User: The target is a C-type lysozyme inhibitor domain-containing protein from Alphaproteobacteria.

Target sequence: MSGFAAVALMLGLGLPAAANAEGARIVFDCTGADGTITRFVVAPVETDATGKGPIRVIFSGKTYDGVAASNRGPFQFGTEAEHFALLIEGEADGGGLKAQLHHATATASTLTPFTCETDI

Starting nanobody, numbered sequentially: EVQLVESGGGLVRAGGSLRLSCAASLRTSNGTIIAMGWFRQDPGKEREFVAAIFRRSGSTSYPDSVKGRFTISKDNARNAVYLQMNNLKPEDTAVYYCAVYVYDPETDKSYRYWGQGTQVTVSS

This is the structural model for those sequences.
């Protein structure tokens, strides 16, 4: 029983993990006040059933290490010098998700409002 | 390639209404339309965001300057977006541009494409 299960995984049919990574990740497309659309891709690293734990976030062409409090955030990510938190605040007036991005450096802290949609 | 066809601009008196239309064609593009929207521009100024609508959810976003007066809507079957503009003011005079946002899975990026623009003139 055990030996053939391992061989089946070697054939690649059980390992389109890259193809199924889309089903594990959470995509937020967020409209800012200036009409830009920014994508946040939250990829779990080692999260529990509620989505809490280590994540990676793809944002603005960069990949950051981070942590999620749940599948609906907050999602904290960044570097020692530059920290981000994506906060999901509920429903927006036009539908979708009301959100804010907290961006902090040693000298500045901003909150940027977004209206987002997600694939979950 | 992405092609945009705009219509509906014109001259209207203050307090009046106009409806702008835009249809997008994604004929040979390697991407998916995720949203469509409208921007406007006065000569010598930067383009100003007016409205956006997500294709999948229909969620909308507006700046405070037009909220309550302008309504964006969509027709997914035609890849079209509409802007209903009510209670128009002289300050709404501008060239209005349709925008479409396309996610390209090959590059993992979203791109914004512009129409040619349509003039809206609101006389006092």
């Amino acid at each position: 029983m055990s030996g053939f299960a391992a061989v089946a995984l070697m054939l690649g049919l059980g390992l389109p993990a890259a193809a199924n990574a889309e089903g594990a990740r959470i995509v937020f497309d967020c409209t800012g006040a200036d009409g830009t659309i920014t994508r946040f891709v939250v990829a779990p690293v080692e999260t529990d059933a509620t989505g809490k734990g280590p994540i990676r976030v793809i944002f603005s062409g960069k990949t950051y290490d981070g942590v999620a409090a749940s599948n609906r955030g907050p999602f904290q990510f960044g570097t020692e010098a530059e920290h981000f938190a994506l906060l999901i605040e509920g429903e927006a007036d036009g539908g979708g998700l009301k959100a804010q991005l907290h961006h902090a450096t040693a000298t500045a802290s901003t909150l940027t409002p977004f209206t987002c949609e997600t694939d979950i | 390639e992405v092609q945009l066809v705009e219509s509906g601009g014109g001259l209207v008196r203050a307090g009046g209404s106009l409806r702008l239309s835009c249809a997008a064609s994604l004929r040979t593009s390697n991407g998916t339309i995720i949203a469509m929207g409208w921007f406007r521009q006065d000569p010598g100024k930067e383009r100003e965001f007016v409205a956006a609508i997500f294709r999948r959810s229909g969620s909308t976003s507006y700046p405070d300057s037009v909220k309550g007066r302008f309504t964006i809507s969509k027709d997914n079957a035609r890849n079209a977006v509409y802007l209903q503009m009510n209670n128009l003011k002289p300050e709404d005079t501008a060239v209005y541009y349709c925008a479409v946002y396309v996610y390209d899975p090959e590059t993992d990026k979203s791109y914004r494409y512009w129409g040619q623009g349509t003039q809206v003139t609101v006389s006092s």

Reply: All structures and effects on binding here are a prediction model's best guesses, not measurements.

User: Is predicted binding stronger or weaker with p.Arg56Leu, in the nanobody's CDR2?

Reply: Much weaker. Arg56 forms a salt bridge with target Glu117 and a hydrogen bond to the Thr118 backbone. Leucine's side chain can make neither, which may be why no reliable complex emerges.

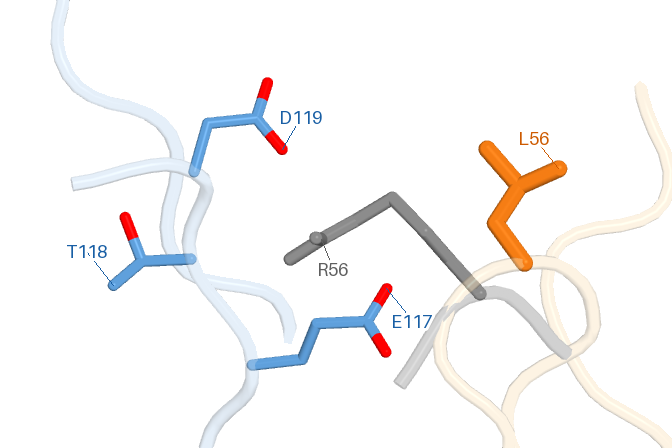
p.Arg56Leu near target Glu117, Thr118 and Asp119, with the old side chain gray, the new one orange and target residues blue. These views use one predicted model apiece and draw its polar contacts as dashes; some don't hold up in repeat predictions, and the text doesn't count them.

User: Does p.Ile34Leu, in CDR1, improve predicted affinity?

Reply: No, it drops. Ile34 grazes target Asp29, Ile37, Arg39 and Glu117, while leucine grazes only Asp29 and Arg39. Both are hydrophobic, so branching probably matters.

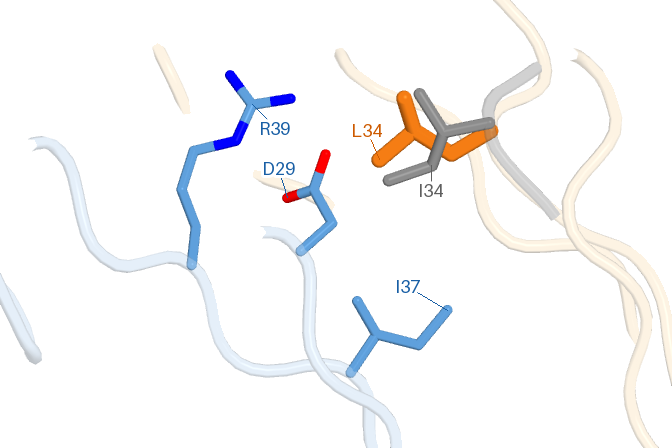
p.Ile34Leu near target Asp29, Ile37 and Arg39.

User: Tell me whether p.Arg112Gly, in CDR3, gains or loses predicted affinity.

Reply: It loses heavily. Arg112 hydrogen-bonds to the backbone of target Gly35. Glycine removes the side chain and may loosen the loop, and the model cannot place the nanobody with confidence.

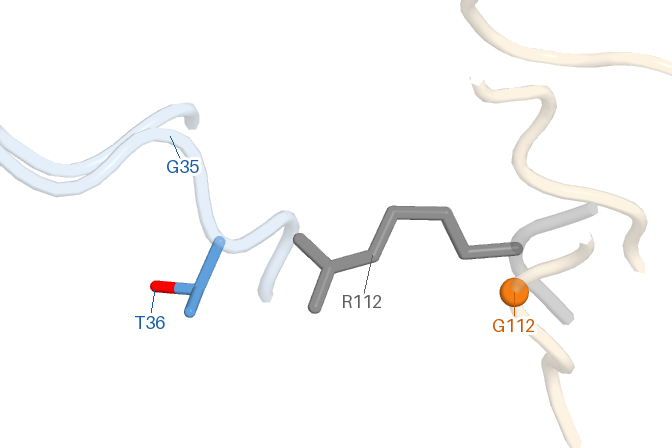
p.Arg112Gly near target Gly35 and Thr36.

User: Is predicted binding enhanced by p.Tyr101Asn, also in CDR3?

Reply: No, greatly diminished. Tyr101 rests against target Ile37 and hydrogen-bonds to the Gly35 backbone. Asparagine is probably too short and polar to do both, and no convincing binding position remains.

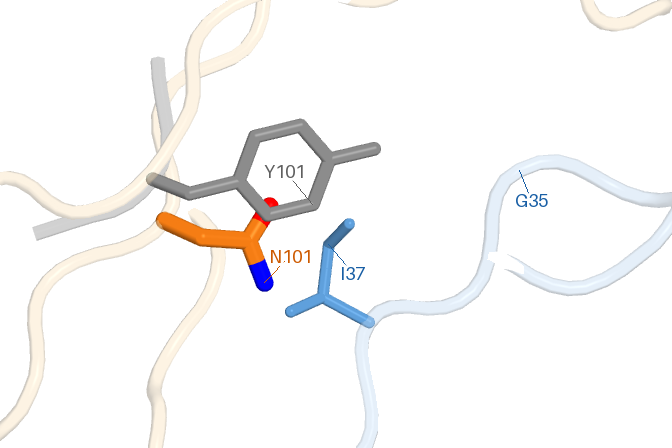
p.Tyr101Asn near target Gly35 and Ile37.

User: Pick the word for modelled binding with p.Phe54Leu, in CDR2: stronger or weaker?

Reply: Stronger, so this becomes the parent. Phe54 lies against target Asp29, Cys30, Ile37 and Glu117, and leucine against Asp29, Thr31, Cys116 and Glu117. Binder Ile34 now settles onto target Asp29 and Ile37, and binder Ala35 onto Ile37, although binder Phe39 and Thr60 lose contacts. The smaller side chain seems to let CDR1 sit closer.

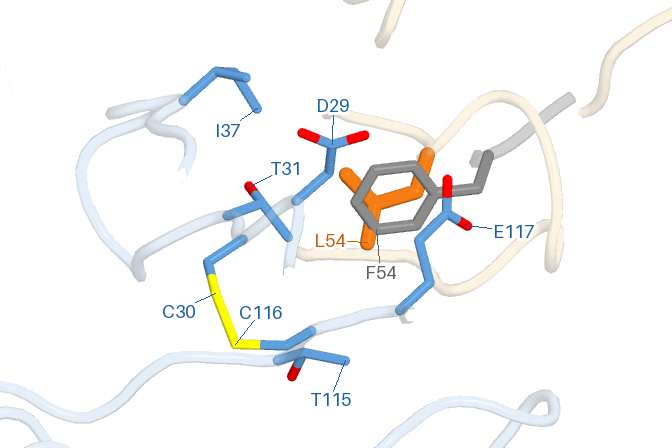
p.Phe54Leu near target Asp29, Thr31, Ile37 and Glu117.

User: Does p.Leu54Tyr improve the new parent's predicted affinity?

Reply: No, it drops sharply. Tyrosine adds hydrogen bonds to target Asp29, Thr31 and Thr115, but the nanobody shifts and the close packing of its Ile34 and Ala35 is lost. The new bonds apparently cannot pay for accommodating the ring.

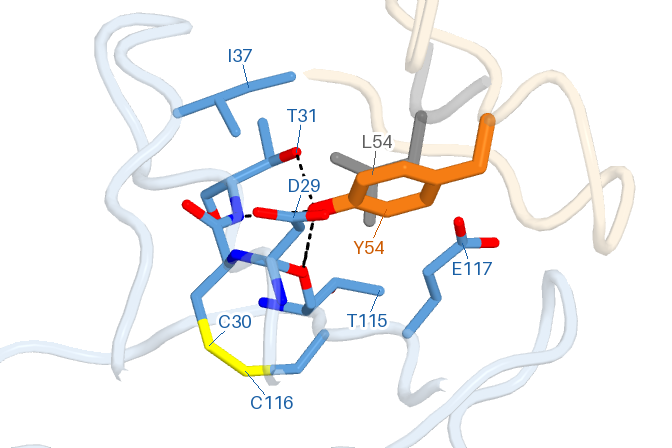
p.Leu54Tyr near target Asp29, Thr31 and Thr115.

User: Does p.Ser61Glu, at the end of CDR2, gain or lose predicted affinity?

Reply: Neither, so the parent stays. Both side chains touch target Thr31. Glutamate swaps serine's hydrogen bond to the Gly32 backbone for one to Thr115, seemingly an even trade.

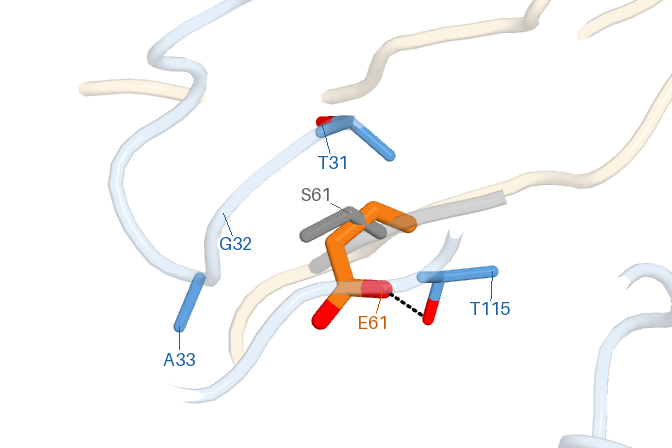
p.Ser61Glu near target Thr31, Gly32 and Thr115.

User: Is modelled binding enhanced by p.Ser59Phe, in CDR2?

Reply: No, severely diminished. Ser59 hydrogen-bonds to the backbone of target Gly96. Phenylalanine instead leans on Thr31 and Thr115, and binder Ser61 loses Thr31. The ring probably crowds a spot suited to a small polar group.

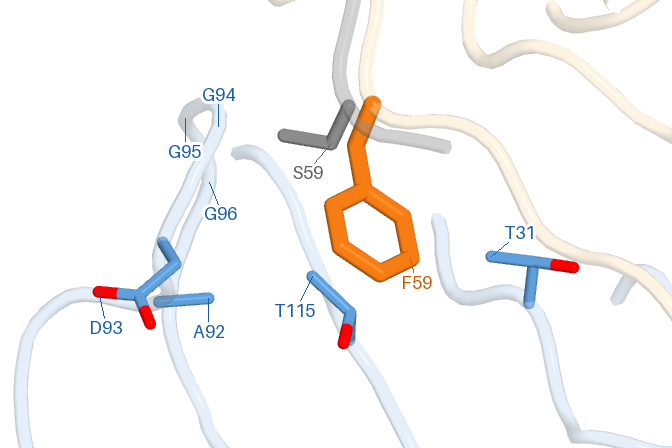
p.Ser59Phe near target Thr31, Gly96 and Thr115.

User: With p.Ser59Asp, is predicted binding stronger or weaker?

Reply: Weaker, though less so than with phenylalanine. Aspartate keeps the bond to target Gly96, adds one to the Gly94 backbone and touches Thr115. Those contacts don't explain the loss, but partly burying a charge may be costly.

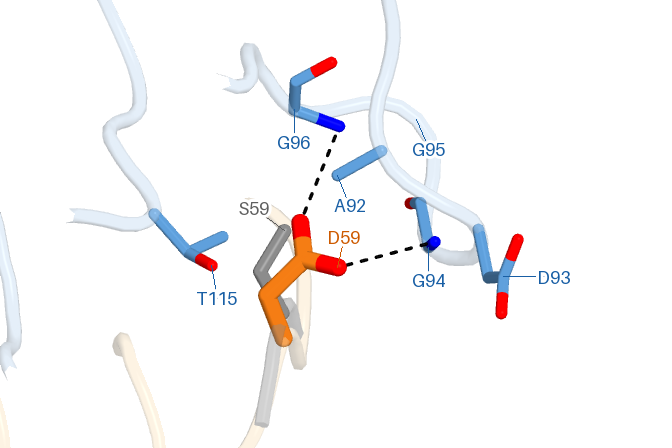
p.Ser59Asp near target Gly94, Gly96 and Thr115.

User: Does p.Thr107Ser, in CDR3, improve computed affinity?

Reply: No, it drops. Either residue only brushes target Gly61, so local contacts offer no explanation. Farther away, binder Ser61 loses target Thr31 and Gly32, hinting at an indirect effect.

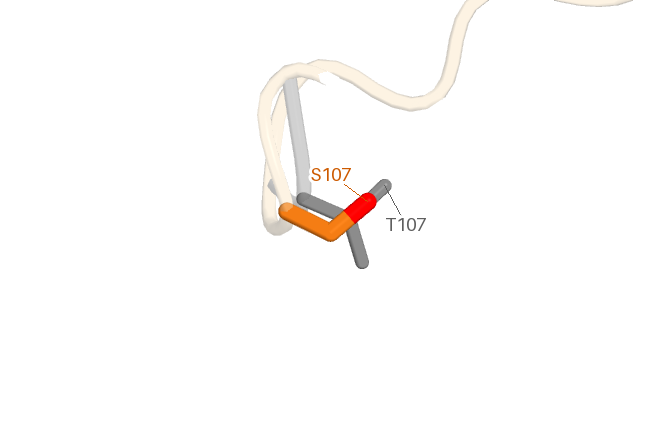
p.Thr107Ser, with no target residue close enough to be drawn.

User: Tell me whether p.Ile34Thr gains or loses predicted affinity.

Reply: It loses a great deal. In this parent, Ile34 sits against target Asp29 and Ile37, and threonine keeps only Asp29. It branches like isoleucine but is shorter and polar, presumably a poor partner for hydrophobic Ile37.

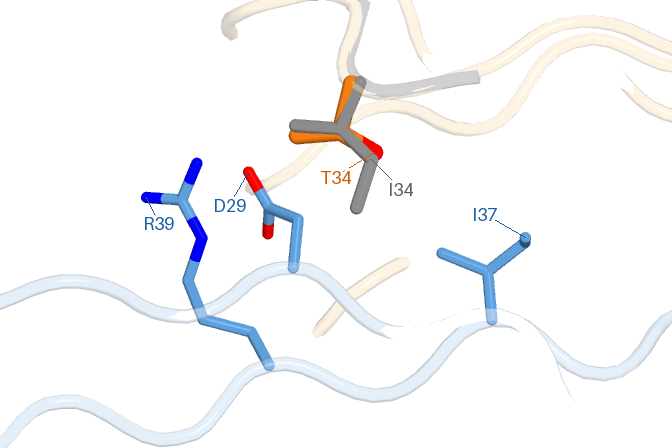
p.Ile34Thr near target Asp29, Ile37 and Arg39.

User: Is predicted binding enhanced by p.Leu54His?

Reply: No, strongly diminished. Histidine hydrogen-bonds to target Thr31 but gives up Cys116, and binder Ile34 and Ala35 come away from target Ile37. That packing is missing with every ring tried here, which suggests rings obstruct it.

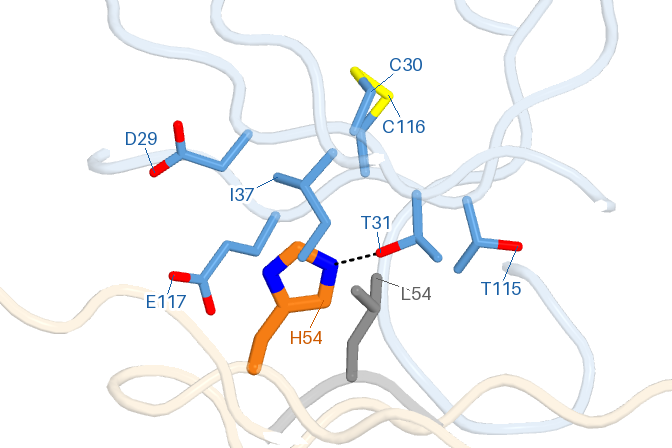
p.Leu54His near target Thr31, Ile37 and Cys116.

User: Is modelled binding stronger or weaker with p.Ser61Lys?

Reply: Neither; about equal, and the parent stays. Like glutamate, lysine keeps target Thr31 and trades the Gly32 hydrogen bond for one to Thr115. Charge seems to matter little here.

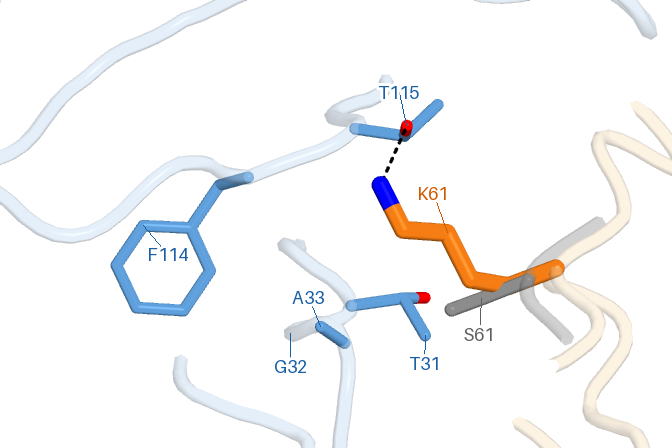
p.Ser61Lys near target Thr31, Gly32 and Thr115.

User: Does p.Ile34Asn improve predicted affinity?

Reply: No, it falls steeply. Asparagine merely skims target Asp29, Ile37 and Arg39, losing isoleucine's snug fit. Taken with leucine and threonine, this suggests the position needs both isoleucine's shape and its hydrophobicity.

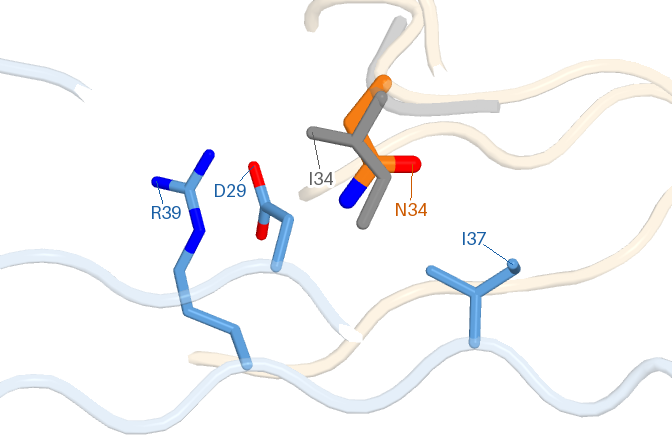
p.Ile34Asn near target Asp29, Ile37 and Arg39.

User: Does p.Asp108Gln, in CDR3, gain or lose computed affinity?

Reply: It gains, and becomes the parent. Both residues touch target Ile58 and share a backbone-to-backbone hydrogen bond with Gly61, while a few CDR2 contacts disappear, so contacts don't account for the gain. A neutral side chain may sit more comfortably beside hydrophobic Ile58.

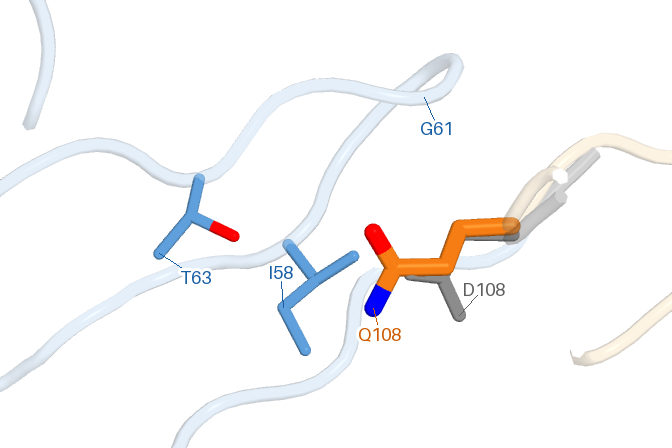
p.Asp108Gln near target Ile58, Gly61 and Thr63.

User: Is predicted binding enhanced by p.Tyr103Trp, in CDR3?

Reply: No, essentially unaltered, so tyrosine stays. Either ring lies against target Arg39, as aromatics often do with arginine, and the larger one finds no additional partner.

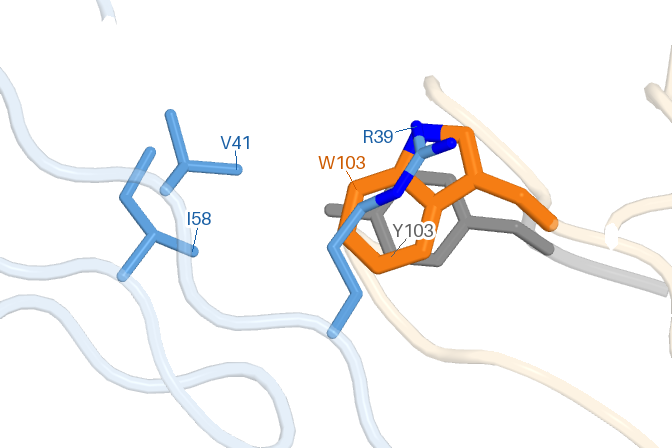
p.Tyr103Trp near target Arg39, Val41 and Ile58.

User: Is predicted binding stronger or weaker with p.Ser110Val, in CDR3?

Reply: Stronger, and the change is kept. Serine hydrogen-bonds to the backbone of target Ile37, whereas valine nestles against Ile37 and Thr38. Nonpolar cover on this strand appears to be worth more than that bond.

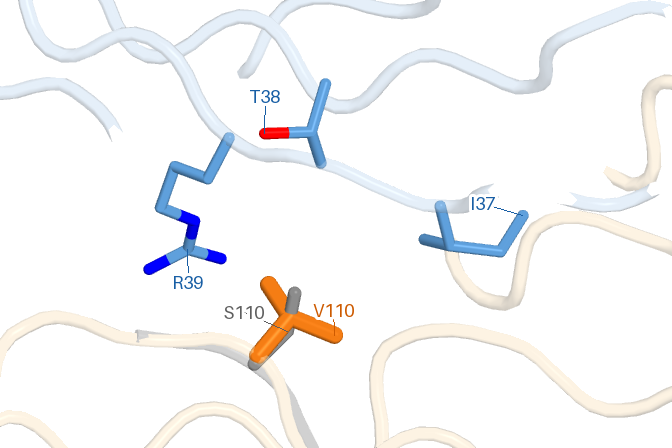
p.Ser110Val near target Ile37, Thr38 and Arg39.

User: Which design is best overall?

Reply: The one carrying p.Phe54Leu/p.Asp108Gln/p.Ser110Val. It has a confidently modelled interface and is predicted to bind far better than the starting nanobody.

Its sequence is: EVQLVESGGGLVRAGGSLRLSCAASLRTSNGTIIAMGWFRQDPGKEREFVAAILRRSGSTSYPDSVKGRFTISKDNARNAVYLQMNNLKPEDTAVYYCAVYVYDPETQKVYRYWGQGTQVTVSS

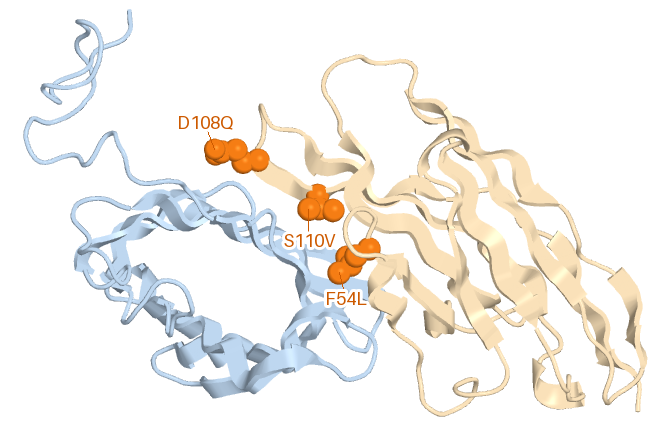
The final complex, with the target pale blue, the binder pale orange and side chains that differ from the start as orange spheres.

User: What does this target want from a binder?

Reply: The predictions favor hydrophobic packing around target Ile37, supplied by binder Ile34, Ala35, Tyr101 and Val110. Leucine at binder position 54 fits against target Asp29, Cys116 and Glu117 and seems to leave room for that packing. Framework residues Phe39 and Phe49 cover target Gly35.

Around this core, they favor keeping binder Arg56 and Ser57 by target Glu117, although the final model no longer shows the original salt bridge. Binder Arg112 also appears important, with only the starting model's bond to target Gly35 to suggest why. Elsewhere on the binder, they favor a small neutral serine at 59, threonine over serine at 107 and glutamine over aspartate at 108. Position 61 tolerates either charge, and 103 accepts tyrosine or tryptophan.

They disfavor rings at 54, bulk or negative charge at 59, smaller polar residues at 34 or 101, and even leucine at 34. Extra hydrogen bonds at 54 and 59 come with weaker predicted binding, so a close fit looks like the better guide.